Tuning a minibinder against a STAS/SEC14 domain-containing protein

The target is a STAS/SEC14 domain-containing protein, and the sequence here may cover just one domain of it. The binder is a 68-residue miniprotein with three helices.

Target sequence: MLIQKIPGKMASTWEEDSKAVLDTWETYDVSLDEFKDAILNKGINFIQGRGAVAWIVDSTKAKGVFSQEIQDFIGSDIFPAFVNNGIKYFITIKPEVANLTSLTVSNYAAKAGPAGMKLVDVKSVADAKMWLRENADKK

Starting binder: EPPWAAEVREFVARQPESEVRHYLRLLANRIAKLRREGREEGRQLLRDVEGQEREFKRLFRERFGGNL

Predicted starting complex, target first:
Amino acid sequence: MLIQKIPGKMASTWEEDSKAVLDTWETYDVSLDEFKDAILNKGINFIQGRGAVAWIVDSTKAKGVFSQEIQDFIGSDIFPAFVNNGIKYFITIKPEVANLTSLTVSNYAAKAGPAGMKLVDVKSVADAKMWLRENADKK
Amino acid sequence: EPPWAAEVREFVARQPESEVRHYLRLLANRIAKLRREGREEGRQLLRDVEGQEREFKRLFRERFGGNL
Repeated sequence: MLIQKIPGKMASTWEEDSKAVLDTWETYDVSLDEFKDAILNKGINFIQGRGAVAWIVDSTKAKGVFSQEIQDFIGSDIFPAFVNNGIKYFITIKPEVANLTSLTVSNYAAKAGPAGMKLVDVKSVADAKMWLRENADKK
Repeated sequence: EPPWAAEVREFVARQPESEVRHYLRLLANRIAKLRREGREEGRQLLRDVEGQEREFKRLFRERFGGNL
């Protein structure tokens, strides 16, 4: 189910079978205002009452990087909002090439543990869903 | 040429100095982490990231002329 889309940049979908939001990134070259609107105003608002437990970020085909400002905002605002709304698992799928985009992902993802979520790295969306099926029901 | 090289050139050419310095710090942190882990299967990844740091520094000095 489509939650929201930043045309040409990213989309968020609701994955009912896993009780997860799936963000699919094409480019990280977004403004802070676009990012806030997509994740806080639309993503968090959408998951109310749906039993969300995970946020999955698919960057396998992504390009570009987040600014320092957006990376700081993820730690200060985004991840606290995730935790306050029941998200326990932050799951990343990185680009195959160890490039600047993969570095962006690694940097902001490292903030998940300190915020109170379990950080999980997997190779595909299918693997993310399998991990949740096997691990989320176990506590 | 390595698959990351065009991205590095474009980034260093287009971004403000502060953003370029931020990503140099992130590269240095990743290198330090890979060296601490020291695993054999991570040796090629470490070489790639070290190569990125070297090229990033070369391009930074060429564009900005300053100390790192």

The site spans two stretches of the target, G64 to Q71 and K94 to N107, each running from a loop into a helix. All structures and binding outcomes here are computed, and none has been checked by experiment.

Every mutation is in the binder. Each variant is built on and compared with the baseline, the best design so far.

1. In helix 1, E7 rests against target N99 and L100 and hydrogen-bonds to T101 and the L100 backbone. Does E7Q help or harm binding? Result: It is predicted to help greatly, and becomes the baseline. Glutamine keeps the same contacts, while binder Q52 reaches target N99 and binder R30 sits near target K94. These small changes hardly explain the gain, but a neutral amide may be easier to bury than a charged carboxylate.

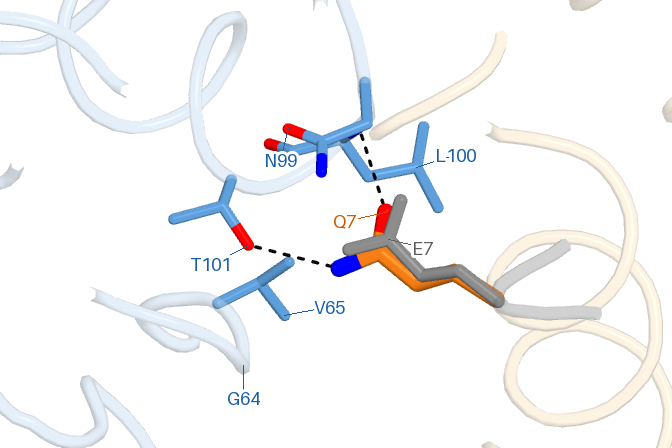
E7Q with target N99, L100 and T101, showing the old side chain in gray, the new one in orange and target residues in blue. Here and below, any dashes link polar atoms that lie close in one sampled model; only those that persist from model to model count as bonds in the text.

2. F11 in helix 1 lies against target V65 and L100, while R30 in helix 2 touches target L103, near the similarly charged K94. How does F11M/R30M fare against the baseline? Result: It fares worse in the prediction. M30 keeps its contact with L103 and removes the charge pairing, but M11 no longer reaches V65. That loss may be the cost, though the mutations are not separated.

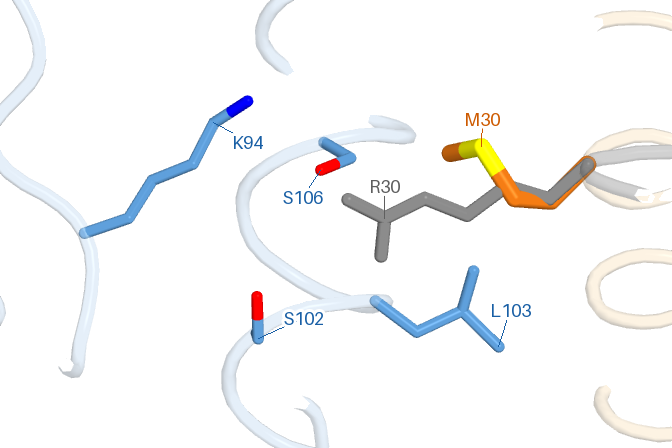
R30M beside target K94, S102, L103 and S106.

3. F11 spans target V65 and L100, and L27 in helix 2 meets target L103. Would F11W/L27F strengthen binding? Result: No, predicted binding weakens sharply. Both positions keep their partners, F27 adds target L100, and binder R30 adds target S106. The contacts offer no clear cause, although two enlarged side chains may crowd this hydrophobic patch.

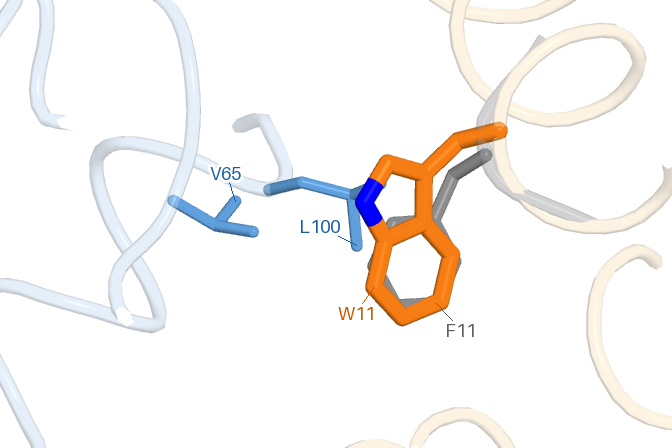
F11W with target V65 and L100.

4. Along helix 2, H22 touches target Q68 and R30 touches target L103. Between them, Y23 leans on target V65 and hydrogen-bonds to Q71, T104 and the F66 backbone. What should we expect from H22L/Y23S/R30D? Result: Probably much diminished binding. The binder cannot be placed reliably on the target, so its new contacts are unknown. Losing the well-connected tyrosine is a plausible cause, but all three mutations could contribute.

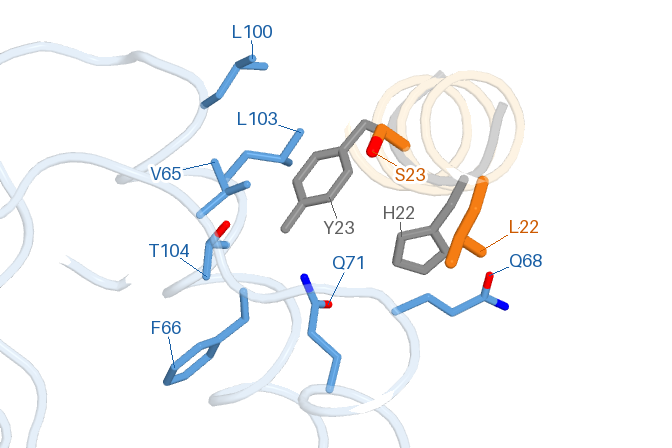
Y23S and H22L, laid onto the earlier design's pose, near target V65, F66, Q68, Q71 and T104.

5. Y23 links both stretches of the site, and R30 borders target L103. If we make Y23S/R30W, do we lose affinity? Result: Yes, predicted affinity falls steeply. Again no trustworthy bound arrangement emerges. This variant shares Y23S with the previous one, suggesting that serine is too short to do the tyrosine's job, although both also replace R30.

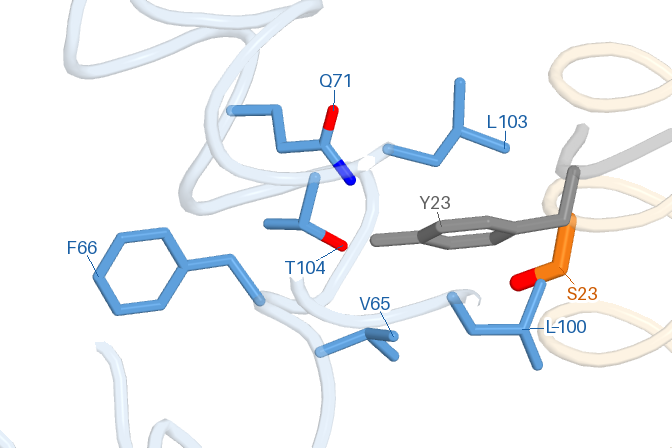
Y23S among target V65, F66, Q71 and T104.

6. H22 contacts target Q68, while Q52 in helix 3 touches target N99 and hydrogen-bonds to the A98 backbone. Is H22Y/Q52M a help or a harm? Result: A predicted help, and both mutations enter the baseline. Y22 lies against target Q68 and Q71 and hydrogen-bonds to N107. M52 stays beside N99 but gives up the backbone bond. The tyrosine's longer reach could explain the gain, though this pair alone cannot show it.

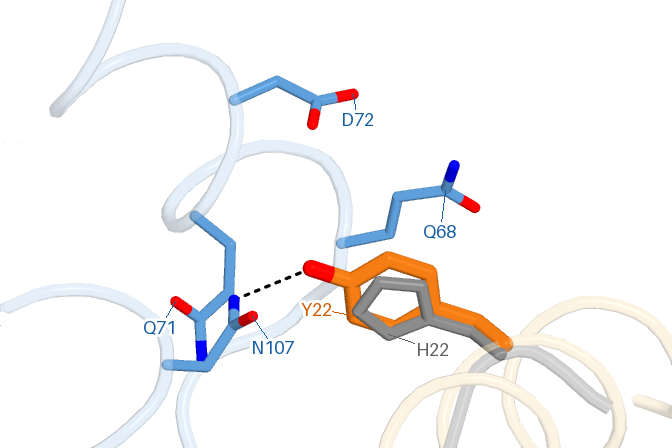
H22Y with target Q68, Q71, D72 and N107.

7. The ring of F11 covers target V65 and L100. How does F11A compare with the baseline? Result: It is predicted to fare far worse. Alanine loses V65 and only grazes L100, while binder Y22 gains a hydrogen bond to target Q71. As the sole mutation, F11A shows that this position matters, probably because a methyl group leaves the hydrophobic patch poorly covered.

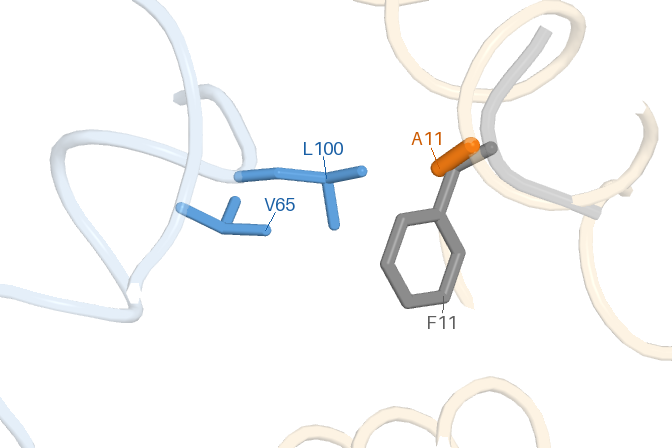
F11A facing target V65 and L100.

8. Y22 sits against target Q68 and Q71 and bonds to N107. Would the binder hold more tightly with Y22R? Result: No, its modelled hold is much weaker. Of those partners, arginine keeps only Q68. Contacts also shift elsewhere, with binder P3, W4 and V8 leaving target V97, N99 and L100, respectively. A flexible, charged chain seems unable to seat the binder as the ring does.

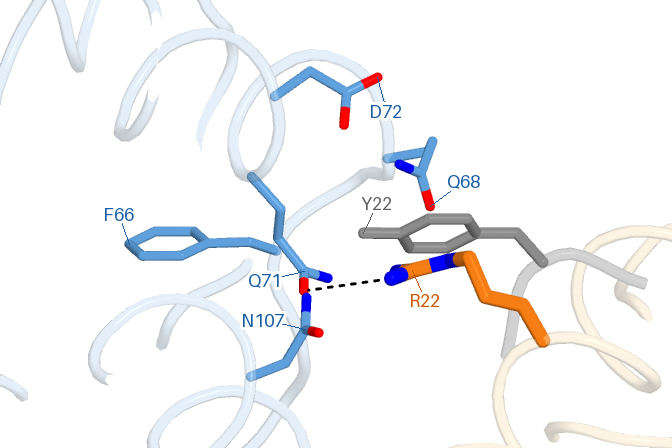
Y22R near target Q68, Q71, D72 and N107.

9. F11 meets target V65 and L100, S18 in helix 2 has no lasting target contact, and D48 in helix 3 touches target A98. What is the expected outcome of F11L/S18A/D48E? Result: Probably diminished binding. L11 and E48 keep the same partners and A18 stays clear, so the contacts do not explain the drop. Leucine may fill the patch less fully than phenylalanine, but its effect is not isolated.

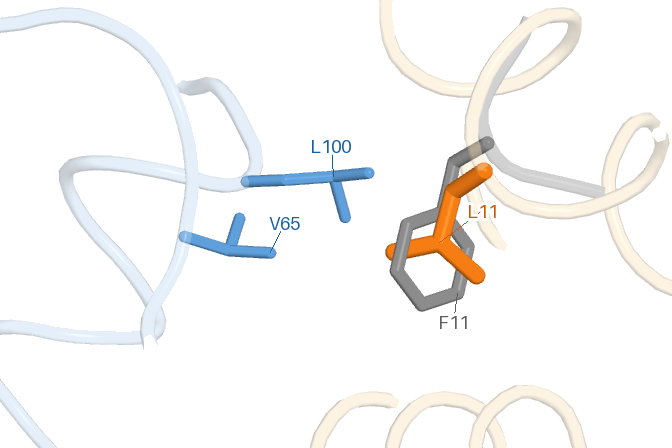
F11L alongside target V65 and L100.

10. M52 rests on target N99. Does going back with M52Q cost affinity? Result: No, predicted affinity is about the same, and the baseline keeps M52. Glutamine holds on to N99 and restores the bond to the target A98 backbone, while binder R30 bonds to target S106. Since either residue serves at position 52, the gain in variant 6 most likely comes from H22Y.

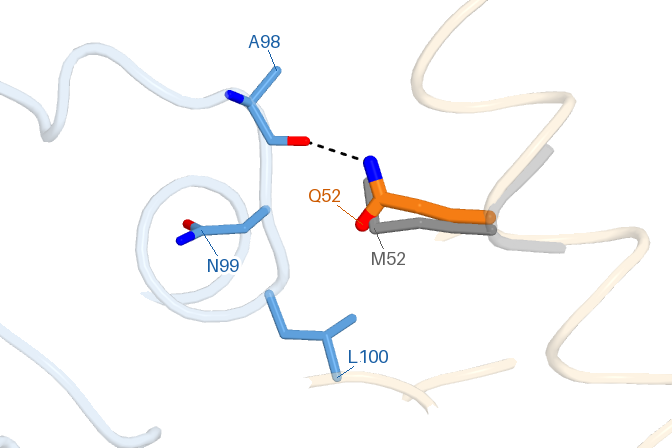
M52Q with target A98, N99 and L100.

11. L26 in helix 2 nestles against target L103 and N107. Does L26Y help or harm? Result: It harms predicted binding severely. Tyrosine touches the same residues, but binder R30 loses target L103 as binder M52 gains it. The larger ring probably fits poorly against the target helix and disturbs its neighbours.

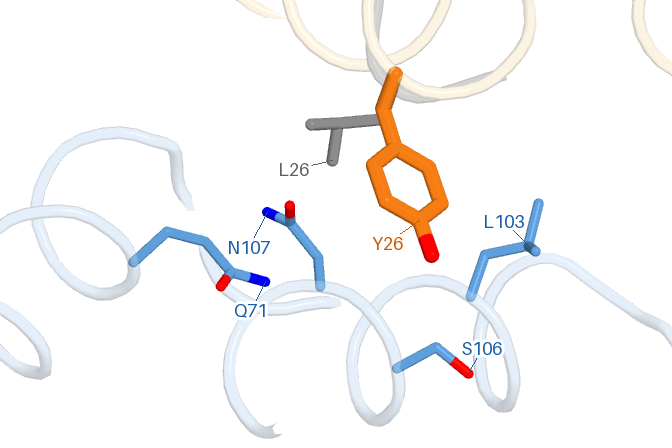
L26Y beside target Q71, L103, S106 and N107.

12. In helix 3, L45 just brushes target A98, M52 touches target N99, and F56 meets target L100. How does L45E/M52Q/F56M fare? Result: Better in the prediction, so all three are carried forward. E45 settles against A98, Q52 hydrogen-bonds to the backbone at A98 and L100, and M56 keeps L100. Binder Y23 loses its bond to target Q71. Helix 3 may now fit the target loop more closely, though no single mutation can take the credit.

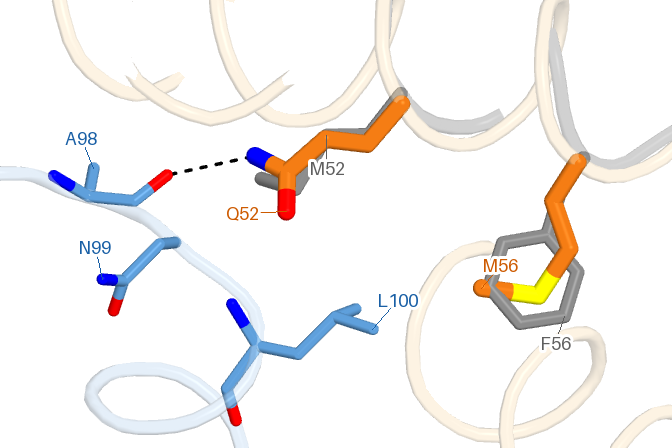
M52Q and F56M with target A98, N99 and L100.

13. E19 in helix 2 touches target S67 and bonds to the Q68 backbone. Y22 bonds to target N107, and Q52 to the target backbone at A98 and L100. Would E19M/Y22F/Q52M make binding stronger? Result: No, computed binding stays about level, and the baseline stands. Those hydrogen bonds disappear, but all three side chains still touch the target, and binder Y23 regains its bond to target Q71. Close packing may offset the lost bonds.

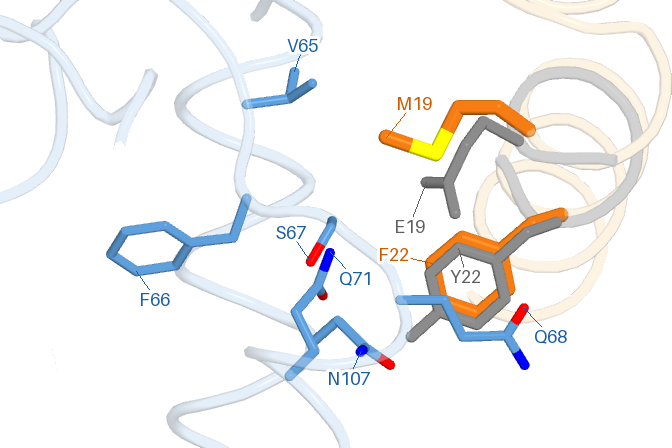
Y22F and E19M near target S67, Q68, Q71 and N107.

14. Y22 reaches target Q68, Q71 and N107, while Q52 engages target A98 to L100. What is the outlook for Y22S/Q52S? Result: Binding is expected to weaken. S22 retains only Q68, now with a hydrogen bond, and S52 makes no consistent contact. Serine is probably too short at one or both positions.

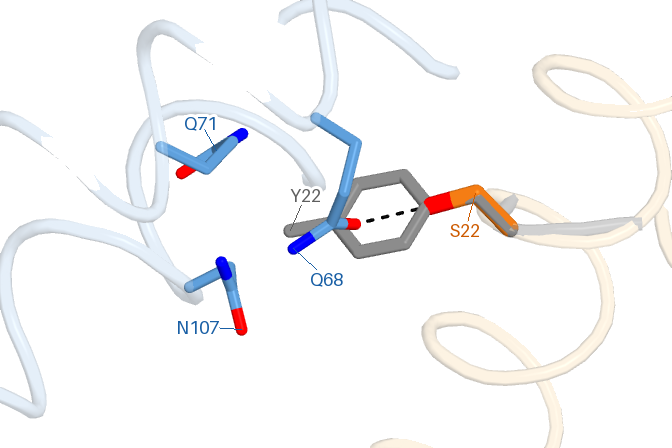
Y22S with target Q68, Q71 and N107.

15. Q7 bonds to target T101 and the L100 backbone, Y22 bonds to target N107, and E45 touches target A98. Do we lose affinity with Q7E/Y22F/E45L? Result: Yes, modelled affinity falls. E7 adds a bond to the T101 backbone, but F22 loses N107, L45 hardly reaches A98, and binder Q52 loses its bond to L100. Variant 1 makes the restored charge at position 7 a likely contributor.

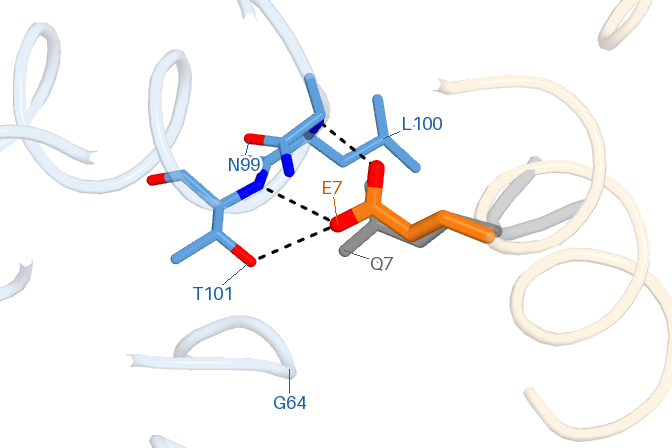
Q7E beside target G64, N99, L100 and T101.

16. Y22 bonds to target N107, R30 lies by target L103 and K94, and the binder's loop residue N67 makes no regular contact. Does Y22F/R30K/N67R help or harm? Result: Neither, really, according to the prediction, so the baseline is unchanged. F22 loses the bond but keeps target Q68 and Q71, K30 has arginine's neighbours, and R67 stays off the interface. As in variant 13, the hydroxyl at position 22 looks dispensable.

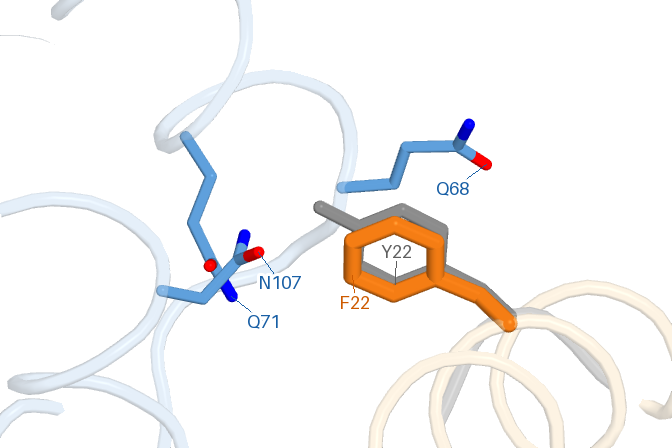
Y22F facing target Q68, Q71 and N107.

17. V8 in helix 1 touches target L100, Y22 spans target Q68, Q71 and N107, and R30 meets target L103. How does V8Y/Y22Q/R30T measure up? Result: It is predicted to fare much worse. Y8 keeps L100, but Q22 holds only Q68 and T30 scarcely reaches L103. Helix 3 also loses packing against target A98 and N99. Extra bulk at position 8, the missing ring at 22 and the shorter chain at 30 could each play a part.

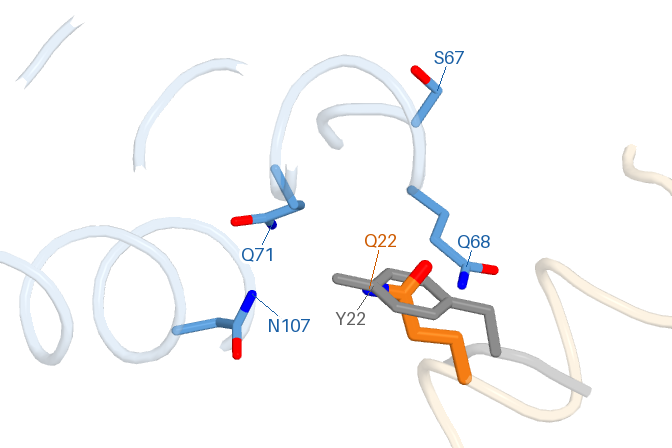
Y22Q with target S67, Q68, Q71 and N107.

The best design overall is variant 12, which carries E7Q/H22Y/L45E/F56M relative to the start. It is predicted to bind far better than the starting binder, and its interface is modelled with confidence.

Final binder: EPPWAAQVREFVARQPESEVRYYLRLLANRIAKLRREGREEGRQELRDVEGQEREMKRLFRERFGGNL

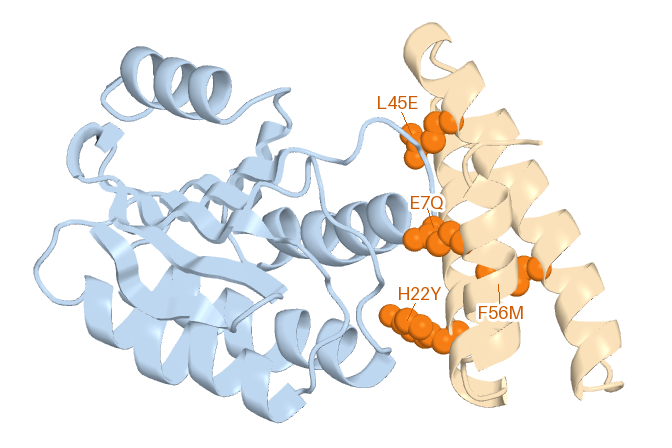
The final complex, with the target in pale blue, the binder in pale orange and side chains that differ from the start as orange spheres.

The predictions favor a binder that covers target V65, L100 and L103 with closely fitting hydrophobic side chains. That means phenylalanine at binder position 11 and leucine at 26, supported by V8, L27 and M56. They also favor neutral glutamine at 7, a tyrosine or phenylalanine ring at 22 against target Q68 and Q71, and probably tyrosine at 23 to bridge the site.

The rest of the interface appears more tolerant. Position 52 accepts glutamine or methionine, position 30 seems to accept arginine or lysine, and E45, Q52 and M56 are favored as a set along the target loop.

The clearest things to avoid are glutamate at 7, alanine at 11, arginine at 22 and tyrosine at 26. With less certainty, since the mutations come in combination, the predictions also argue against other replacements for F11, serine at 22, 23 or 52, and bulky rings at 8 or 27.